# Exploring a minibinder for a Cardinium DUF3883 protein

The surface this binder covers is mostly helical. It mixes aromatic and aliphatic side chains with polar and charged ones, and takes in neighbouring loops and strands. It belongs to a DUF3883 domain-containing protein from the Cardinium endosymbiont of Dermatophagoides farinae.

Target sequence: MDFFLNIIRSACLAKAGYRFLDKTERSFQGALYSFLNGAFHTTHGTWASAETDSGIGRTDIVMEGQYNDQSAVYIFELKVDKPALYALEQIHSKDYSIQYDLCHKKVFIGLKYDPVKLNIAEAAIEVHQRDKQHAFQVMPPKNFAVNATGYFQEVG

Starting binder, 68 residues: MMSFDEFSEKEFEKFFKKVKKDPKNKQKYYDEFMKKLEENGFENLSDKQIEKFGKLSRKIILEEEILQ

Computed backbone of the complex, before any changes:
Amino acid sequence: MDFFLNIIRSACLAKAGYRFLDKTERSFQGALYSFLNGAFHTTHGTWASAETDSGIGRTDIVMEGQYNDQSAVYIFELKVDKPALYALEQIHSKDYSIQYDLCHKKVFIGLKYDPVKLNIAEAAIEVHQRDKQHAFQVMPPKNFAVNATGYFQEVG
Amino acid sequence: MMSFDEFSEKEFEKFFKKVKKDPKNKQKYYDEFMKKLEENGFENLSDKQIEKFGKLSRKIILEEEILQ
């Protein structure tokens, strides 16, 4: 997970320049959506195209599809200068668990955007996965932060 | 003049081969790949170029963590 987060961070940093002239989360979210749309494209599985919530004040990115004939959904929430756990809690407040209740796997990803560094600085990731008895197994969220050398590491 | 698509595919393949042979240094090889993109003028990527970069990164996603 940490290497994937580092790839996101460096891919979106490579967009530094005139396309990020307003230097807002919206510009970063656009780059993040484009990257994720490529990464979750359905060339080797049945991943469906993603939804981007472009509504008022929302930064949700939803990637849904199938992998190995099992349904999955990946939900990203980006918040400016707020803890990644706060972003994760906001995902849970939005009824995604109900909307995707029949999915085999749900991955909830809260991201902290640092408006000074113009990139993600924290992540909180929670996985819900159905077992063979159709009960969801919920692990505690895993937390990630950028260390002093500029790389994501699992923390806490 | 090599296009972003041709250059990125070629350089990503070199990077991916290095990671398969020496996975403990994967971040180092990734940083070298990113530096090579910058040195060849690929520093202000379009949305389509970023989408292509995501497609290339899918191999890593499948091998590492999100799809476990």
């Amino acid at each position: 997970m940490d290497f994937f987060l580092n790839i996101i961070r460096s891919a979106c940093l490579a967009k530094a320049g005139y396309r990020f002239l307003d230097k807002t989360e919206r510009s970063f979210q656009g780059a993040l959506y484009s990257f994720l749309n490529g990464a979750f494209h359905t060339t080797h599985g049945t991943w469906a195209s993603a939804e981007t919530d472009s509504g008022i004040g929302r930064t949700d990115i939803v990637m849904e599809g199938q992998y190995n004939d099992q349904s999955a959904v990946y939900i990203f929430e980006l918040k400016v200068d707020k803890p990644a756990l706060y972003a994760l809690e906001q995902i849970h407040s939005k009824d995604y668990s109900i909307q995707y209740d029949l999915c085999h796997k749900k991955v909830f990803i809260g991201l902290k955007y640092d408006p000074v560094k113009l990139n993600i600085a924290e992540a909180a990731i929670e996985v819900h996965q159905r077992d063979k008895q159709h009960a969801f197994q919920v692990m505690p969220p895993k937390n990630f932060a950028v260390n002093a050398t500029g790389y994501f590491q699992e923390v806490g | 003049m090599m296009s972003f698509d041709e250059f990125s595919e070629k350089e990503f393949e070199k990077f991916f081969k290095k990671v398969k042979k020496d996975p403990k240094n994967k971040q180092k090889y990734y940083d070298e790949f990113m530096k090579k993109l910058e040195e060849n003028g690929f520093e202000n990527l379009s949305d389509k170029q970023i989408e292509k970069f995501g497609k290339l990164s899918r191999k890593i996603i499948l091998e590492e963590e999100i799809l476990q």

Every structure and outcome here is a computational estimate, not a measurement. Each variant carries substitutions in the binder and is compared with the reference, the best design so far.

## Lys26Leu

Problem: Lys26, in the binder's second helix, rests against target Phe3. How does leucine fare there?

Solution: It underperforms badly in silico, with no reliable placement on the target. Although leucine often suits an aromatic neighbour, this position may need lysine's flexibility or charged tip.

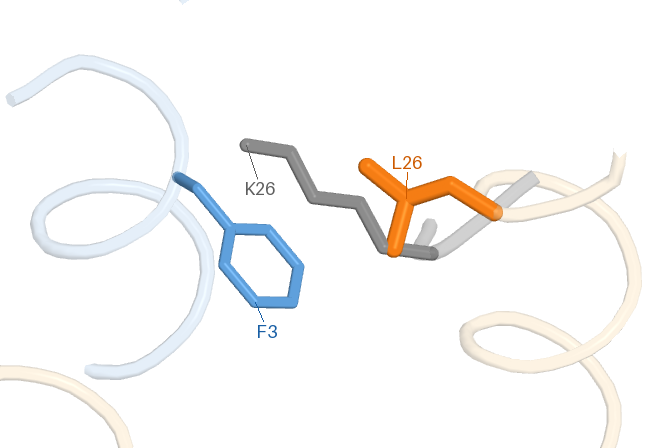
Lys26Leu beside target Phe3, overlaid on the earlier pose, with the old side chain gray, the new one orange and target residues blue. Only one of the repeated predictions is pictured each time, with dashes for its possible hydrogen bonds; the text follows the consensus of the predictions, so the two can differ.

## Leu45Gln

Problem: Loop residue Leu45 hydrogen-bonds through its backbone to target Lys15. Does its side chain matter?

Solution: Computed binding goes down. Gln45 only grazes target Lys15, and binder Asp47 loses its salt bridge to target Arg19. Leucine probably helps hold the loop where its backbone can bond.

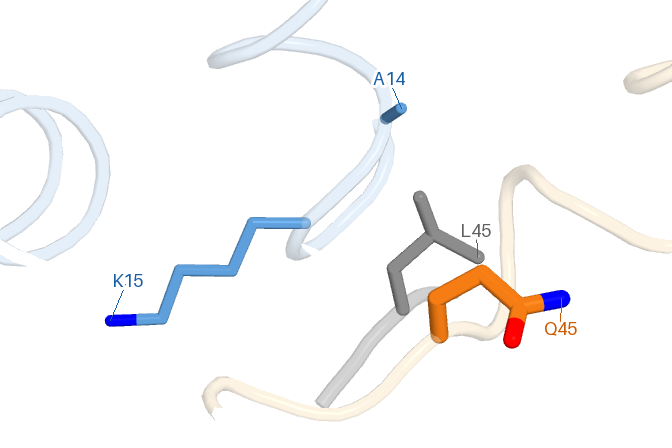
Leu45Gln with target Ala14 and Lys15.

## Gly54Tyr

Problem: Gly54, in the third helix, lightly brushes target Phe35, Gly38 and Ala39. What does a tyrosine ring do here?

Solution: The predicted loss is large, and no dependable complex emerges. Glycine likely lets the helices approach closely, leaving no space for a ring.

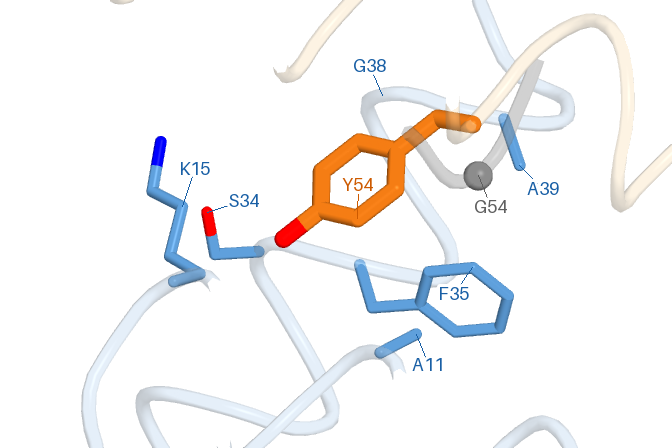
Gly54Tyr with target Phe35, Gly38 and Ala39.

## Ile50Phe + Leu67Met

Problem: Ile50, in the third helix, sits against target Lys15, Ser34 and Phe35, while Leu67, in the tail, skims target Tyr74 and Lys105. What follows from phenylalanine and methionine?

Solution: This variant comes out behind in the prediction. The binder docks differently, with Phe50 against target Leu102, Cys103, His104, Arg130 and His134, and Met67 without a lasting partner. The ring may be too bulky for the original site, though either substitution could be responsible.

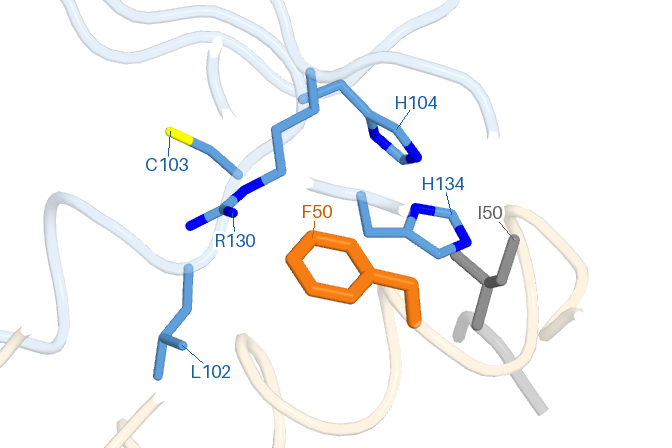
Ile50Phe with target Leu102, Cys103, His104, Arg130 and His134, the old binder overlaid on the new pose.

## Gln27Leu + Asp47Arg

Problem: Gln27, in the second helix, touches target Phe3 and Tyr151 and hydrogen-bonds to target Asn6. Asp47, in the third, pairs with target Arg19. How do leucine and arginine compare?

Solution: The variant is a far poorer predicted binder, lacking a credible pose. Leucine cannot make the side-chain hydrogen bond, and arginine brings positive charge toward a positive patch. Either could explain the result.

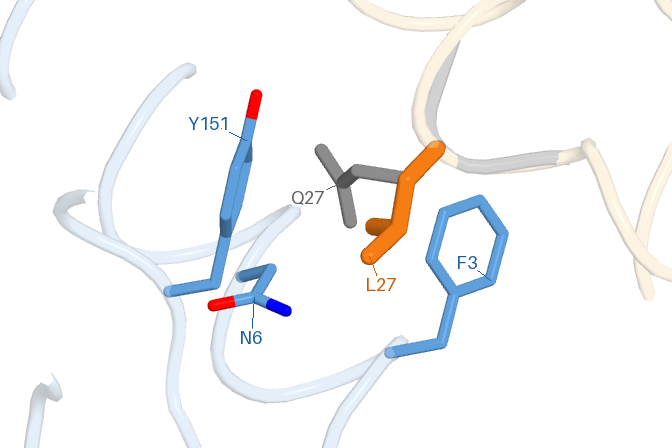
Gln27Leu with target Phe3, Asn6 and Tyr151, overlaid on the earlier pose.

## Tyr30Phe + Glu65Lys

Problem: Tyr30, in the second helix, lies against target Phe3, Ile7 and Ser10, hydrogen-bonding to the serine. Glu65, in the tail, has no regular partner. What happens when one loses its hydroxyl and the other reverses charge?

Solution: The pair outperforms the reference in silico and is carried forward. Phe30 keeps the packing without the hydrogen bond, and Lys65 stays unengaged. Binder Gln27 adds packing with target Asn6 and binder Leu67 with target Phe40, while Asp47 loses its bridge to target Arg19. A plain ring may suit this largely nonpolar patch, but the charge reversal could also contribute.

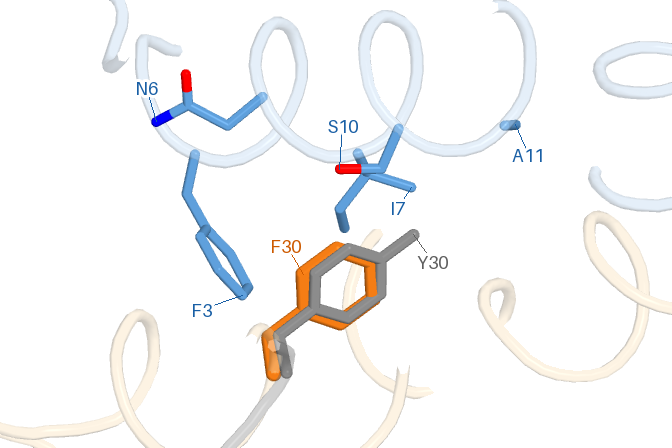
Tyr30Phe with target Phe3, Ile7 and Ser10.

## Lys26Leu + Glu64Lys

Problem: Lys26 and the tail's Glu64 both touch target Phe3. What does leucine at 26 do alongside lysine at 64?

Solution: Computed binding drops sharply. Both still touch target Phe3, and Leu26 also reaches target Asn6 and Ile7. Elsewhere contacts shift: binder Met34 meets target Lys15, while Asp47 loses the salt bridge it makes to that lysine in the reference. Leu26 is a suspect, given its earlier result alone, and its extra contacts bring no rescue.

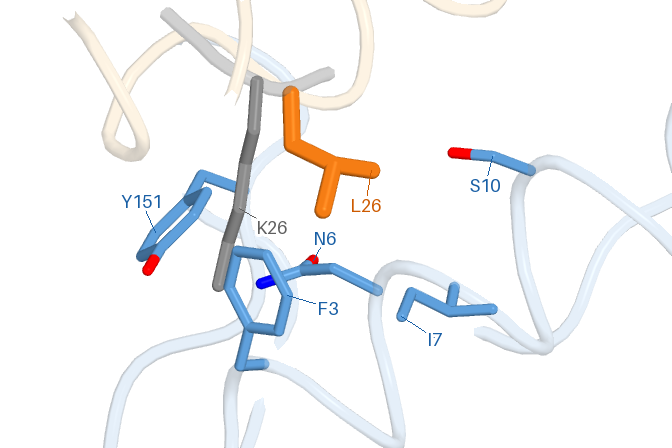
Lys26Leu with target Phe3, Asn6 and Ile7, the old binder overlaid on the new pose.

## Arg58Ile + Gln68Glu

Problem: Arg58, in the third helix, hydrogen-bonds to the backbone of target Ala39. Terminal Gln68 grazes target Tyr74 and Lys105. Where do isoleucine and glutamate lead?

Solution: They give a large predicted loss and no trustworthy pose. Isoleucine cannot donate a side-chain hydrogen bond, a plausible cause, although Glu68 is not tested separately.

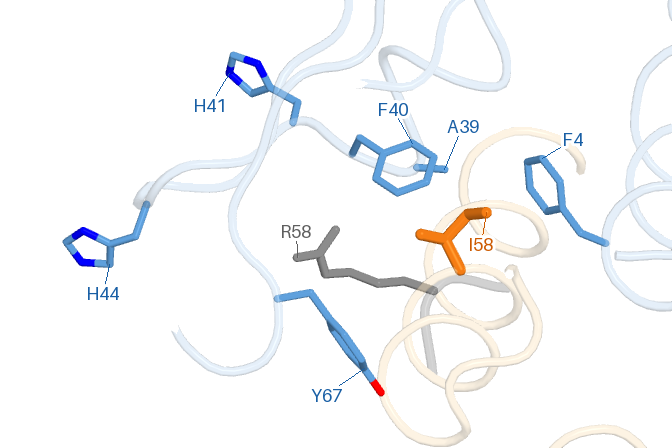
Arg58Ile with target Ala39, Phe40 and His41.

## Glu51Asp + Gly54Asp

Problem: In the third helix, Glu51 hydrogen-bonds to target Asn37, and Gly54 skims target Phe35, Gly38 and Ala39. How does aspartate serve at each?

Solution: The variant falls far behind in the prediction, with its placement uncertain. Asp51 may be too short to reach its partner, and Asp54 may force a charge into a tight space.

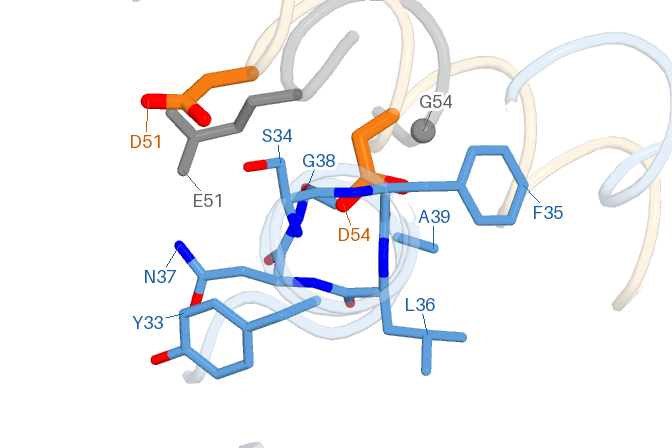
Glu51Asp + Gly54Asp with target Phe35, Asn37, Gly38 and Ala39, overlaid on the earlier pose.

## Phe53Leu

Problem: Phe53, in the third helix, nestles against target Ala11 and Phe35. What changes with a smaller, aliphatic side chain?

Solution: Computed binding goes up, and this variant becomes the reference. Leu53 keeps the same partners, while binder Phe30 lets go of target Ser10. The contacts alone do not explain the gain, but leucine may fit the space more comfortably.

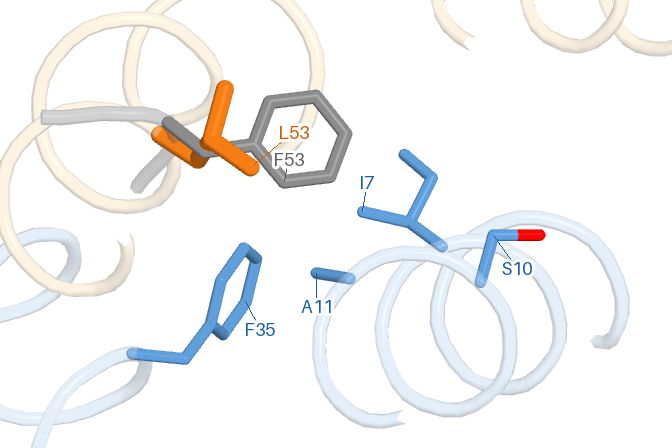
Phe53Leu with target Ala11 and Phe35.

## Gly54Ala + Ile66Ala

Problem: Gly54 lies just off target Phe35, Gly38 and Ala39, and tail residue Ile66 now only brushes target Met1, Tyr74 and Lys105. What is the effect of alanine at both?

Solution: The result is a much poorer predicted binder with no convincing pose. Even a methyl group may crowd position 54, consistent with the tyrosine and aspartate variants, but trimming Ile66 could matter too.

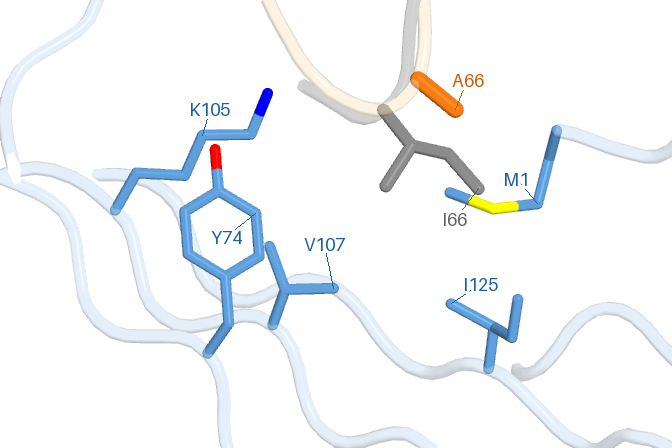
Ile66Ala with target Met1, Tyr74 and Lys105.

## Asp47Asn + Leu53Pro

Problem: Asp47 forms a salt bridge with target Lys15, and Leu53 contacts target Ala11 and Phe35. How does the third helix respond to asparagine and proline?

Solution: The pair underperforms heavily in silico, and the binder cannot be placed reliably. Proline lacks the backbone hydrogen a helix needs and probably distorts this one. Removing the charge at 47 may add to the cost.

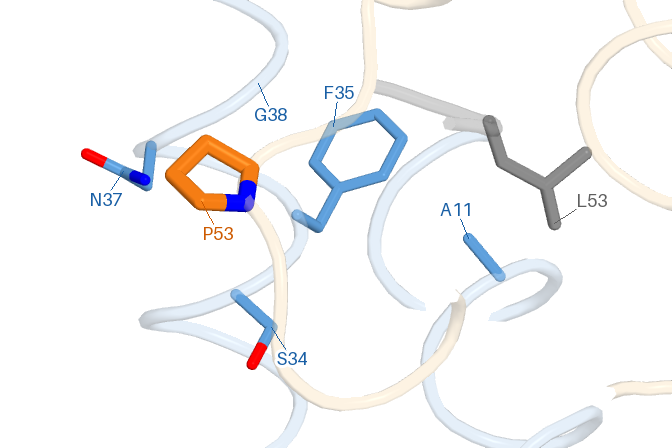
Leu53Pro with target Ala11 and Phe35, overlaid on the earlier pose.

## Leu53Phe + Leu67Met

Problem: Leu53 meets target Ala11 and Phe35, and Leu67 now lies against target Phe4 and Tyr74. What comes of restoring phenylalanine while adding methionine?

Solution: Computed binding goes down steeply. Phe53 retains only target Ala11 and Met67 only target Phe4, although binder Phe15 gains target Phe3 and Phe30 regains target Ser10. Undoing the leucine at 53 likely explains part of the loss, and looser tail packing may contribute.

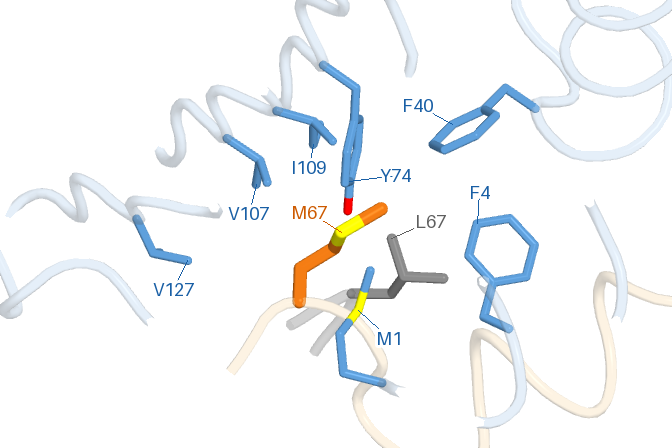
Leu67Met with target Phe4, Phe40 and Tyr74, the old binder overlaid on the new pose.

## Leu67Glu

Problem: Leu67 rests on target Phe4 and Tyr74. How does a charged side chain do in its place?

Solution: It brings a predicted loss. Glu67 leaves those rings and merely grazes target Tyr67, suggesting that this aromatic patch prefers a hydrophobic partner.

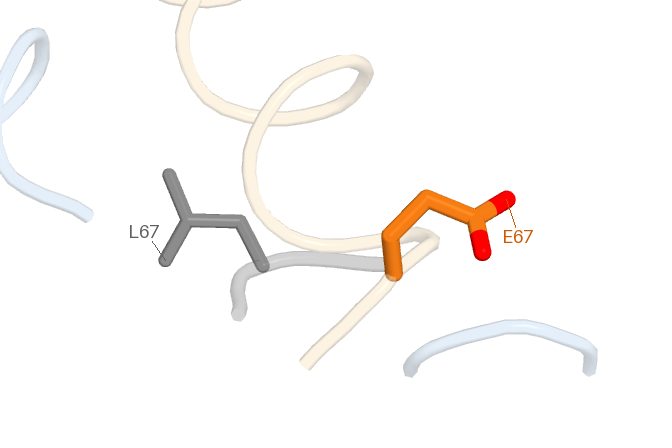
Leu67Glu with the old binder overlaid on the new pose and no target residue near enough to draw.

## Asp47Glu + Ile60Val

Problem: In the third helix, Asp47 pairs with target Lys15 and Ile60 touches target Phe3. What if the first grows by a carbon and the second shrinks by one?

Solution: The prediction is essentially unchanged, and the reference stays. Val60 still touches target Phe3. Glu47 gives up the salt bridge and only brushes target Ser34, but binder Glu38 now pairs with target Lys15, perhaps compensating.

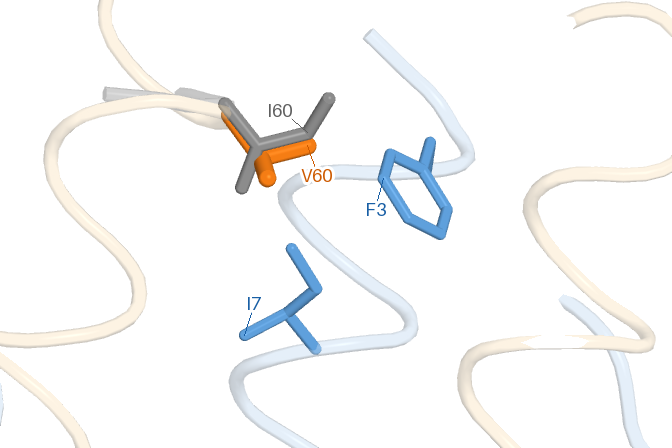
Ile60Val with target Phe3 and Ile7.

## Leu53Ala

Problem: Leu53 sits against target Ala11 and Phe35. What does a further reduction in size do?

Solution: Alanine comes out behind in the prediction. It keeps target Phe35 but loses target Ala11, and new contacts elsewhere, including binder Ile60 with target Ile7, do not make up the difference. Alanine seems to underfill a space that phenylalanine may crowd.

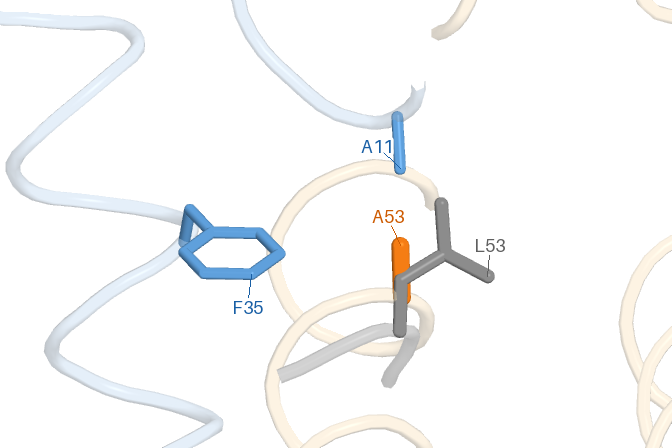
Leu53Ala with target Ala11 and Phe35.

## Gln68Ser

Problem: Gln68, at the tip of the tail, makes glancing contact with target Lys105. How does serine compare?

Solution: Computed binding holds about level, so the reference is kept. Ser68 hydrogen-bonds through its backbone to target Lys105. Elsewhere, binder Asn44 and Ile60 gain packing, Asp31 and Arg58 lose some, and Glu64 nears the like-charged target Asp2. These shifts may cancel out.

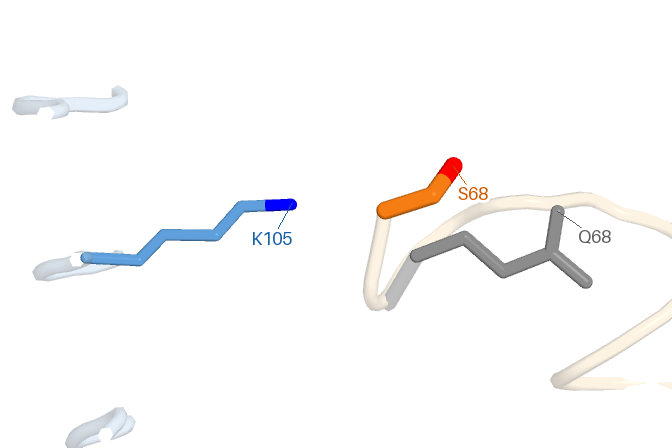
Gln68Ser with target Lys105.

## Asn44Asp

Problem: Loop residue Asn44 shares a backbone-to-backbone hydrogen bond with target Ala14 and leans on target Tyr18. What does a negative charge do here?

Solution: The variants tie, near enough, in silico, and asparagine is retained. Asp44 keeps the backbone bond but loses the tyrosine contact, suggesting that the backbone matters more here.

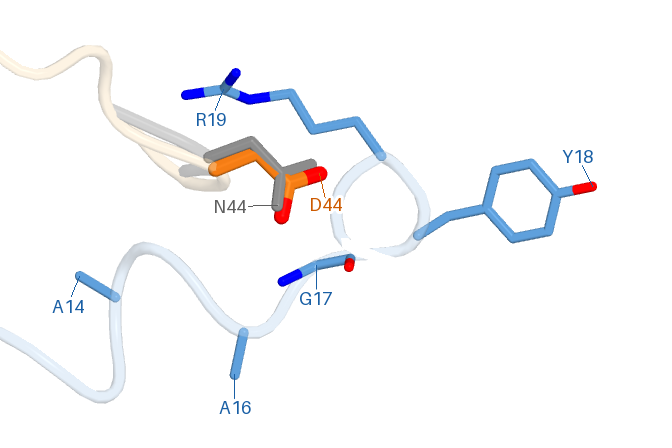
Asn44Asp with target Ala14 and Tyr18.

## The resulting design

The best design carries Tyr30Phe + Phe53Leu + Glu65Lys. It is a far better predicted binder than the start, with a confidently modelled interface.

Final sequence: MMSFDEFSEKEFEKFFKKVKKDPKNKQKYFDEFMKKLEENGFENLSDKQIEKLGKLSRKIILEEKILQ

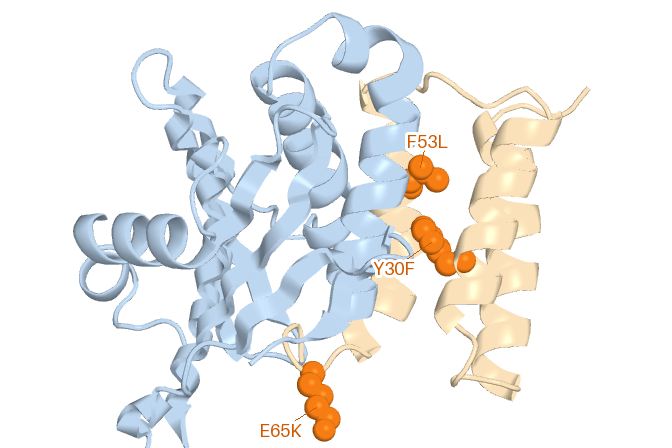
The final complex, with the target pale blue, the binder pale orange and side chains that differ from the start as orange spheres.

## What this target wants

The predictions favor well-fitted hydrophobic side chains: leucine at binder position 53 against target Ala11 and Phe35, and leucine at 67 against target Phe4 and Tyr74. Phe30 over target Phe3 and Ile7, and Ile50 beside target Phe35, also appear suitable, though both were changed only in pairs. The models prefer glycine at 54, lysine over leucine at 26, and leucine over glutamine at 45, where the loop's backbone bonds to the target.

Polar contacts surround this core: binder Gln27 to target Asn6, Glu51 to target Asn37, and Arg58 to the backbone of target Ala39 and His41. Paired results support keeping them, along with an acidic partner for target Lys15. Positions 44, 47, 60 and 68 tolerate the mild substitutions Asp, Glu, Val and Ser, respectively.

The predictions argue against bulk at 54, a ring or a very small residue at 53, negative charge at 67 and, probably, proline within the third helix.